The target is a bacterial NIPSNAP domain containing protein.

Target sequence: MFYEMRTYTVKIGKLANYIKLFEDVGLPIISKYSKLIGYWQTESGELNQVIHIWEYDSLDVRVKKRQQLYQDKRWLTDFIPLALPMLEKQESRILVPSSFSPIK

Starting binder: GLSRAEKRKLLKGIEDMAKAFSDNPNFSKAQMAKAEKVFKKAIELIKNADDDSPEAQKIFDELVDLLIEIDIH

Modelled complex:
């Protein structure tokens, strides 16, 4: 399996609002296309961040599923226009698990 | 095709996103200019067109391509 770890820096004062928007609006939509492994907020170090990990069968599947997500009207009208203005920075890492990983 | 309510919601979201791009210090001037051009076309589409034409679909596809490049999960 391939995994994608995403780290978003959320604007100061918006973290709780961003997480609630994702739980209430984003997650029900994106779950049709992508498998969420975990969703965290940072407790120390760099604050005002969420870290979330997604699982895909292949990088080609990732491309296809993301295109399908961005064709979903609710993603474009209900989530992205509210979510995007709250974000300061985004980072992504594609992860390949080691054979001993519990998730692989 | 989008309903009247869906068009109004999308137009409002497009305006908010356009402001977020213009206010965000992390986007380059080139990125903001590209985004502004796409958002202007999309706003004009909603105001002037029905969403059935090949031209309307092309503008919608450009908007989707821009949002995919931004790549929010």
């Amino acid at each position: 399996m391939f995994y994608e770890m995403r780290t978003y820096t959320v604007k100061i004062g918006k973290l709780a609002n961003y997480i609630k928007l994702f739980e209430d609006v984003g997650l029900p939509i994106i779950s049709k296309y992508s498998k969420l492994i975990g969703y965290w907020q940072t407790e120390s170090g760099e604050l005002n961040q969420v870290i979330h990990i997604w699982e895909y069968d292949s990088l080609d599947v990732r491309v296809k599923k993301r295109q399908q997500l961005y064709q979903d009207k609710r993603w474009l009208t209900d989530f992205i226009p509210l979510a995007l203005p709250m974000l300061e920075k985004q980072e992504s890492r594609i992860l390949v698990p080691s054979s001993f990983s519990p998730i692989k | 095709g989008l309903s009247r309510a869906e068009k109004r919601k999308l137009l409002k979201g497009i305006e908010d996103m356009a402001k977020a791009f213009s206010d965000n210090p992390n986007f380059s001037k080139a990125q903001m200019a590209k985004a502004e051009k796409v958002f202007k076309k999309a706003i004009e589409l909603i105001k002037n067109a029905d969403d059935d034409s090949p031209e309307a679909q092309k503008i919608f596809d450009e908007l989707v391509d821009l949002l995919i490049e931004i790549d929010i999960h």

All structures and outcomes here are computed predictions; none comes from a measurement.

## Round 1: D71E

Binder D71, in the C-terminal loop, forms salt bridges with target R6 and R66 but lies near the target's like-charged E4. Glutamate scores level with it, so the starting design remains the running best. E71 loses the R6 salt bridge, escapes E4, and gains packing and a hydrogen bond with target Y70. These changes may cancel out.

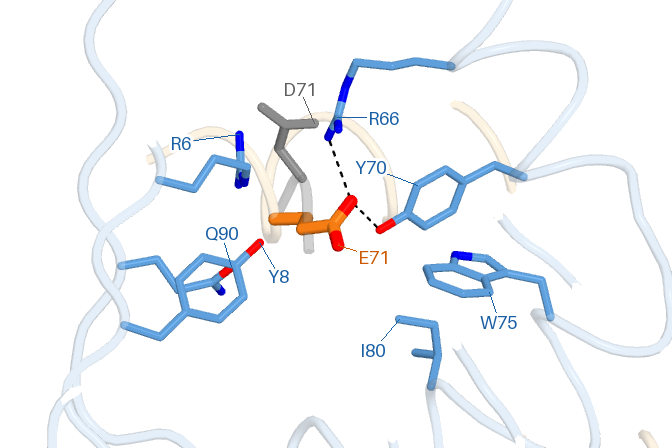
D71E near target R6, R66 and Y70, with the old side chain gray, the new one orange and target residues blue. The close-ups each come from a single predicted structure, whose polar contacts are dashed; only those that persist from model to model count as bonds in the text.

## Round 2: I70S

Binder I70, in helix 3, hydrogen-bonds to target Q90 through its backbone. The calculation has no preference for serine, and I70 stays. S70 makes no lasting target contact, suggesting that neither this bond nor the side chain's bulk contributes much.

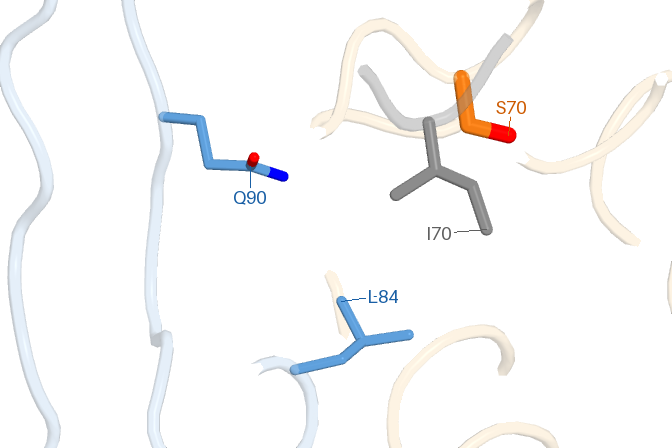
I70S beside target L84 and Q90.

## Round 3: L67K

Binder L67, in helix 3, rests against target Y70. The lysine variant is less likely to bind, by the model, and is dropped. It cannot be placed reliably on the target, so its contacts are unknown. A charged side chain probably substitutes poorly for leucine's nonpolar surface against this ring.

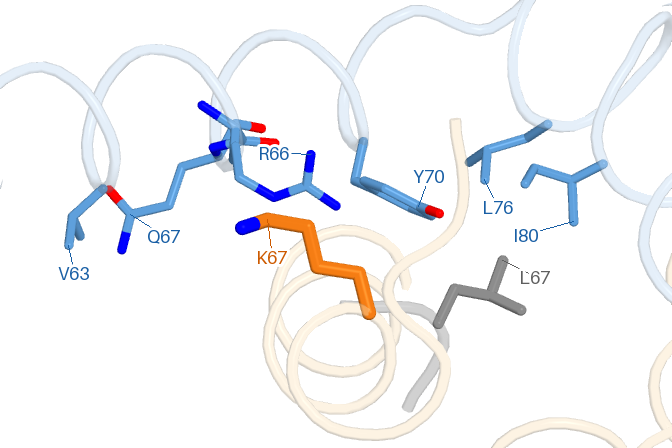
L67K with target Q67, Y70, L76 and I80.

## Round 4: K40A

Binder K40, in helix 2, has no persistent partner on the target. Alanine leaves the score essentially unchanged and is not adopted. A40 likewise stays off the interface, which probably explains the tolerance, although binder N26 loses its hydrogen bond to the backbone of target E88.

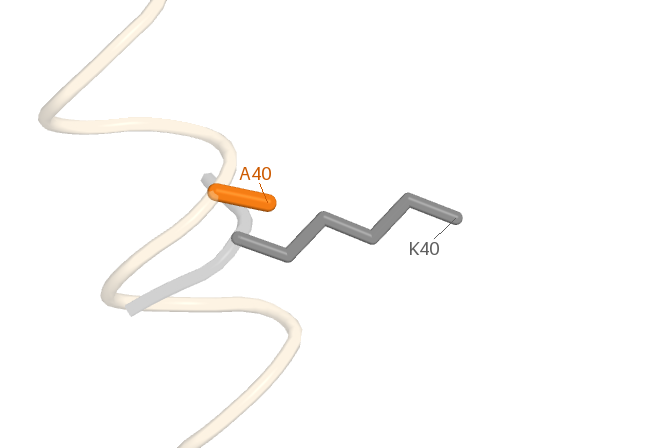
K40A, with no target residue near enough to draw.

## Round 5: I70V

This substitution shortens binder I70, whose only contact is the backbone bond to target Q90. Valine scores neither above nor below the running best, which is retained. The bond survives, and together with the serine result this suggests that side-chain identity matters little here.

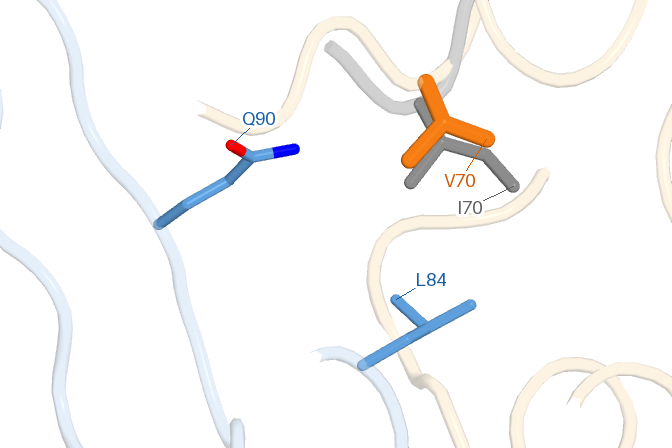
I70V beside target L84 and Q90.

## Round 6: M17I and N26I

Binder M17, in helix 1, touches target I80, P81 and L84, while binder loop residue N26 hydrogen-bonds to the backbone of target E88. The pair is favored by the calculation and becomes the running best. I17 exchanges target L84 for L76, and I26 lies against E88 without the hydrogen bond. A stiffer, branched side chain may suit the hydrophobic patch facing position 17, but neither substitution can be credited alone.

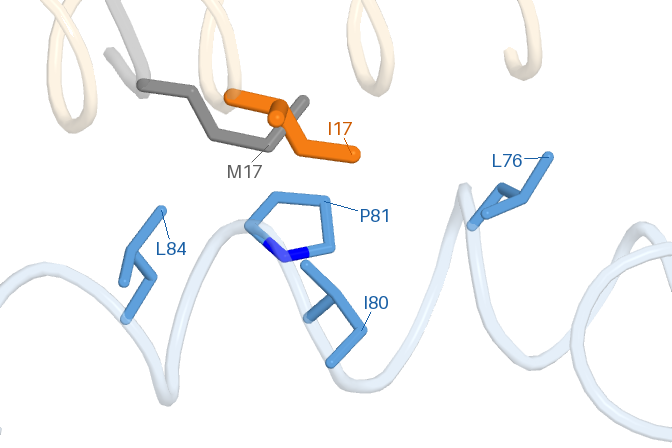
M17I among target L76, I80, P81 and L84.

## Round 7: H73V

The binder's terminal H73 contacts target R6, Y8, I30 and W54, with hydrogen bonds to the first two. Valine is expected to enhance affinity and is carried forward. V73 meets target W75 and F79 instead, keeping its backbone bond to Y8 and adding one to target Q90 as binder I70 loses its own. A compact nonpolar group plausibly fits these aromatic neighbors while leaving the backbone well placed.

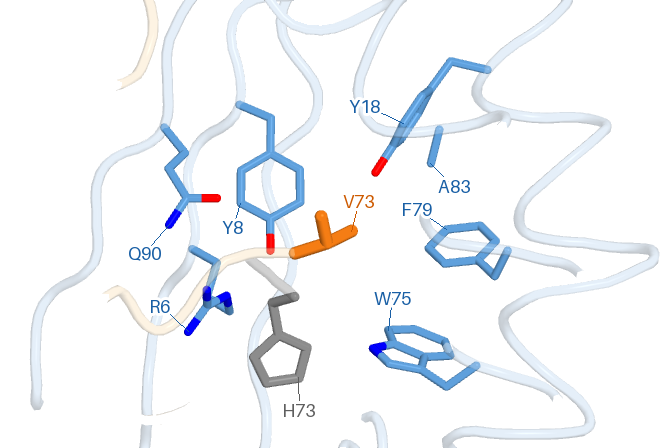
H73V with target Y8, W75, F79 and Q90.

## Round 8: D16Y

Binder D16, in helix 1, sits against target P81. Tyrosine scores below the running best, so aspartate stays. Y16 still reaches only P81, while contacts shift elsewhere: target K73 trades packing with binder L10 for a salt bridge with binder E6. The larger ring may nudge the binder's position, but the contacts give no clear explanation.

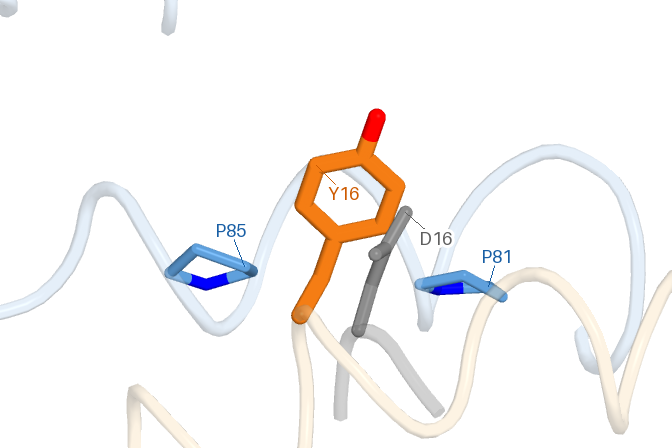
D16Y near target P81 and P85, with the old binder overlaid on the new pose.

## Round 9: I72V

Binder I72, in the terminal loop, touches target L84 and Q90, and its backbone bonds to target R66 and Y70. Valine is superior by the score and joins the running best. V72 keeps L84 and the Y70 bond, loses R66 and Q90, and adds packing against Y70. The smaller side chain may let the tail settle more comfortably.

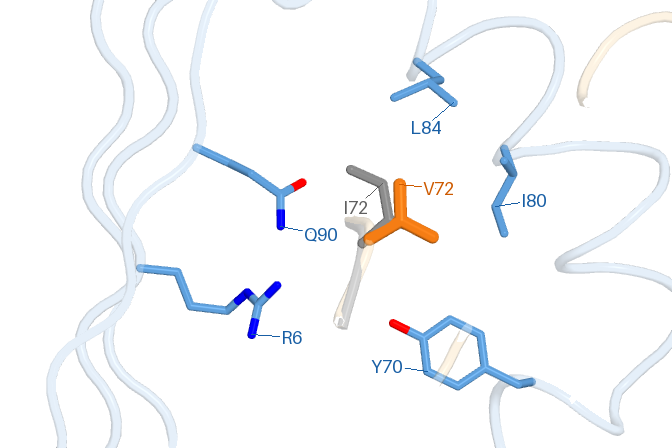
I72V among target Y70, I80, L84 and Q90.

## Round 10: F27Y

Binder F27, in the loop after helix 1, leans on target L84. By the model, the tyrosine variant is more likely to bind, and it is kept. Y27 preserves that contact and adds packing and a hydrogen bond with target Q90. The hydroxyl probably supplies a polar partner without sacrificing the ring's hydrophobic role.

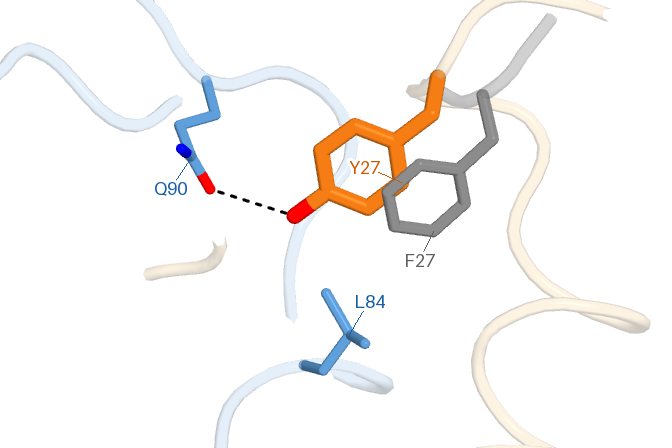
F27Y beside target L84 and Q90.

## Round 11: N24I

Binder N24, in the same loop, hydrogen-bonds to the backbone of target L84 and L87. Isoleucine is expected to reduce affinity sharply, and N24 is retained. I24 merely touches L84, and binder L10 and D16 lose target contacts. A hydrocarbon side chain cannot replace the amide's hydrogen bonds, which likely anchor the loop and help position helix 1.

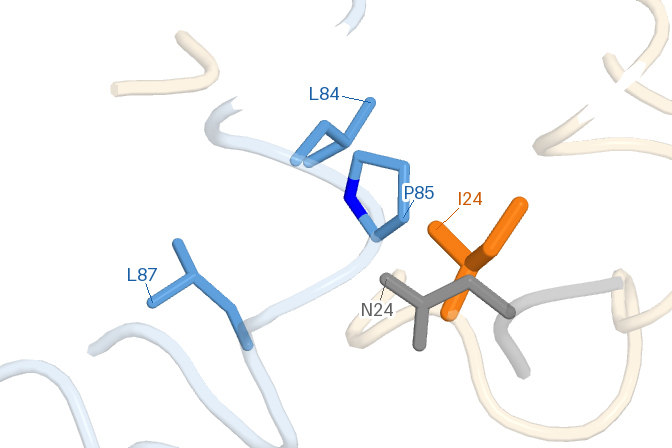
N24I with target L84, P85 and L87.

## Round 12: F60E and L67V

In binder helix 3, F60 contacts target K73 and L76, and L67 contacts target Y70. The double substitution scores far below the running best and is discarded. No dependable complex emerges to show new contacts. Putting a charge beside L76 and shortening Y70's partner could both erode hydrophobic packing, and their effects cannot be separated.

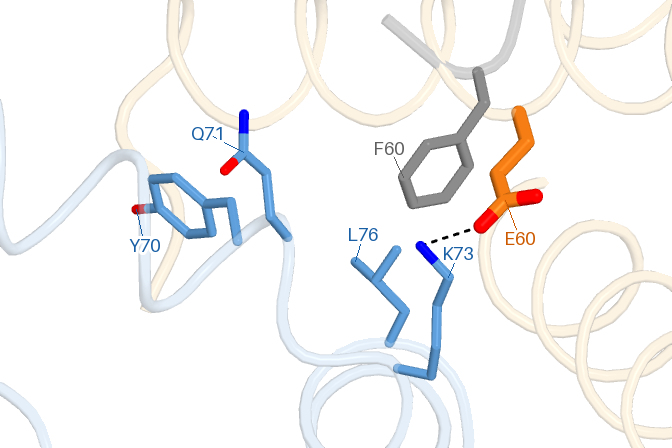
F60E near target Q71, K73 and L76.

## Round 13: I17L and I26Y

Binder I17 lies against target L76, I80 and P81, and binder I26 against target L84, L87 and E88. The calculation strongly disfavors this pair, leaving both isoleucines in place. L17 swaps L76 for L84, while Y26 moves to target K89 and Q90 and bonds to the Q90 backbone. Binder Y27 loses its own Q90 bond. Competition between the tyrosines, the lost L76 contact, or both could be responsible.

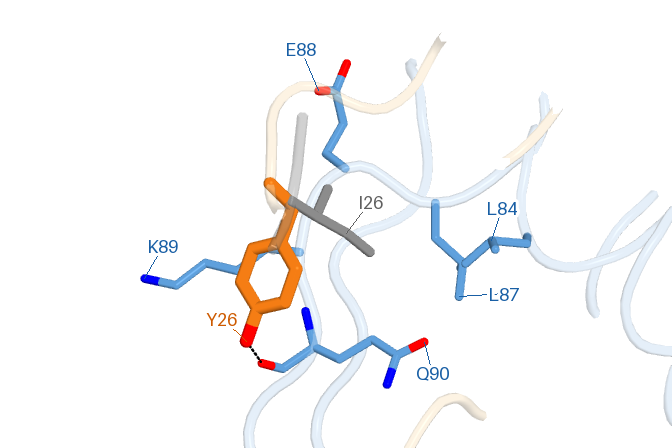
I26Y alongside target L87, E88, K89 and Q90.

## Round 14: I68T

Binder I68, in helix 3, touches target Q67 and Y70. The threonine variant scores above the running best and replaces it. T68 retains only Y70 in this structure, so no added contact explains the gain. A smaller, more polar residue may suit this partly polar surface.

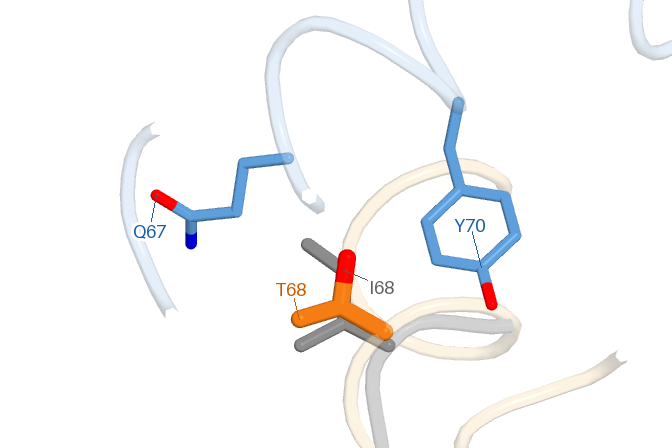
I68T beside target Q67 and Y70.

## Round 15: I17L and F60L

Binder I17 contacts target L76, I80 and P81, while binder F60 now contacts target Q71 and L76. The two leucines are far inferior by the score, and neither is kept. L17 reaches only I80, L60 has no stable target contact, and binder N24 loses a hydrogen bond to target K11. Both substituted positions give up L76, a plausible cause. I17L appears in two large declines but is never tested alone.

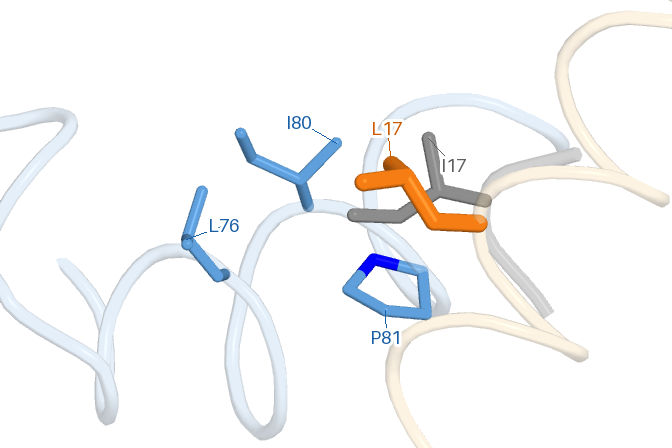
I17L with target L76, I80 and P81.

## Round 16: A42V and I46L

Binder A42 and I46 lie in helix 2, and neither consistently touches the target. The pair is favored by the calculation and carried forward. V42 and L46 also stay off the interface, so contacts do not explain the result. Altered packing within the binder might better support its binding face.

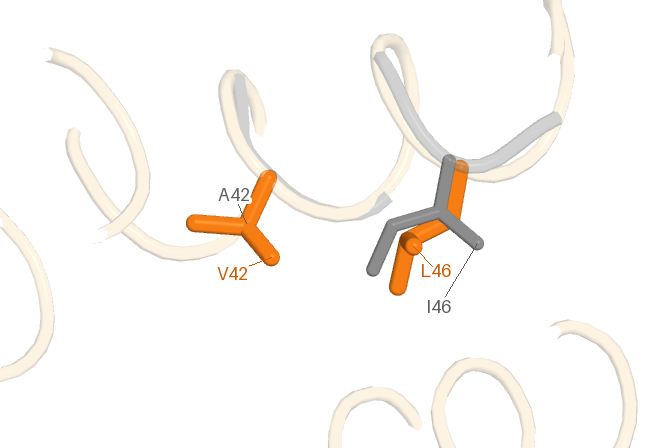
A42V and I46L, with no target residue near enough to draw.

## The resulting design and the target's preferences

The overall best carries M17I, N26I, F27Y, A42V, I46L, I68T, I72V and H73V, and scores far above the start.

Final binder: GLSRAEKRKLLKGIEDIAKAFSDNPIYSKAQMAKAEKVFKKVIELLKNADDDSPEAQKIFDELVDLLTEIDVV

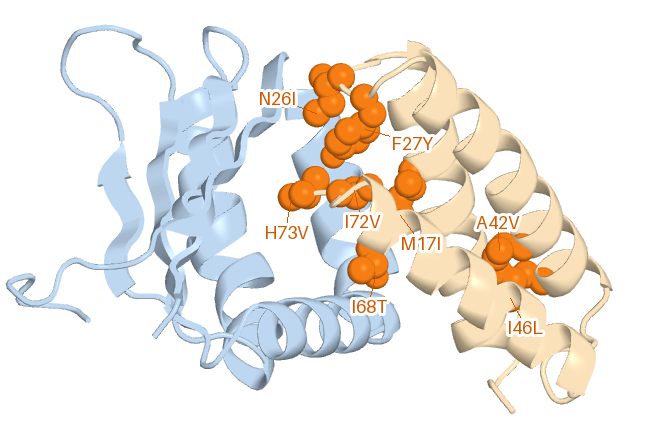
The whole final complex, with the target pale blue, the binder pale orange and side chains that differ from the start as orange spheres.

The predictions favor well-fitted hydrophobic side chains over target Y70, L76, I80 and P81, supplied by binder I17, F60 and L67. In the loop after helix 1, they favor N24 for hydrogen bonds to the target backbone and Y27 for reaching both target L84 and Q90, with I26 packing alongside. Near the binder's C-terminus they prefer smaller residues: threonine at 68 and valines at 72 and 73, where the backbone supplies hydrogen bonds. Binder D71 pairs with target R6, R62 and R66, though glutamate does equally well in the starting design. Binder positions 40 and 70 tolerate the substitutions tried.

The calculations argue against lysine at binder position 67, tyrosine at 16 and, especially, a nonpolar replacement for N24. They also strongly disfavor every tested pair that replaces I17 or F60, even with leucine, suggesting that this surface needs a matching shape as well as hydrophobicity.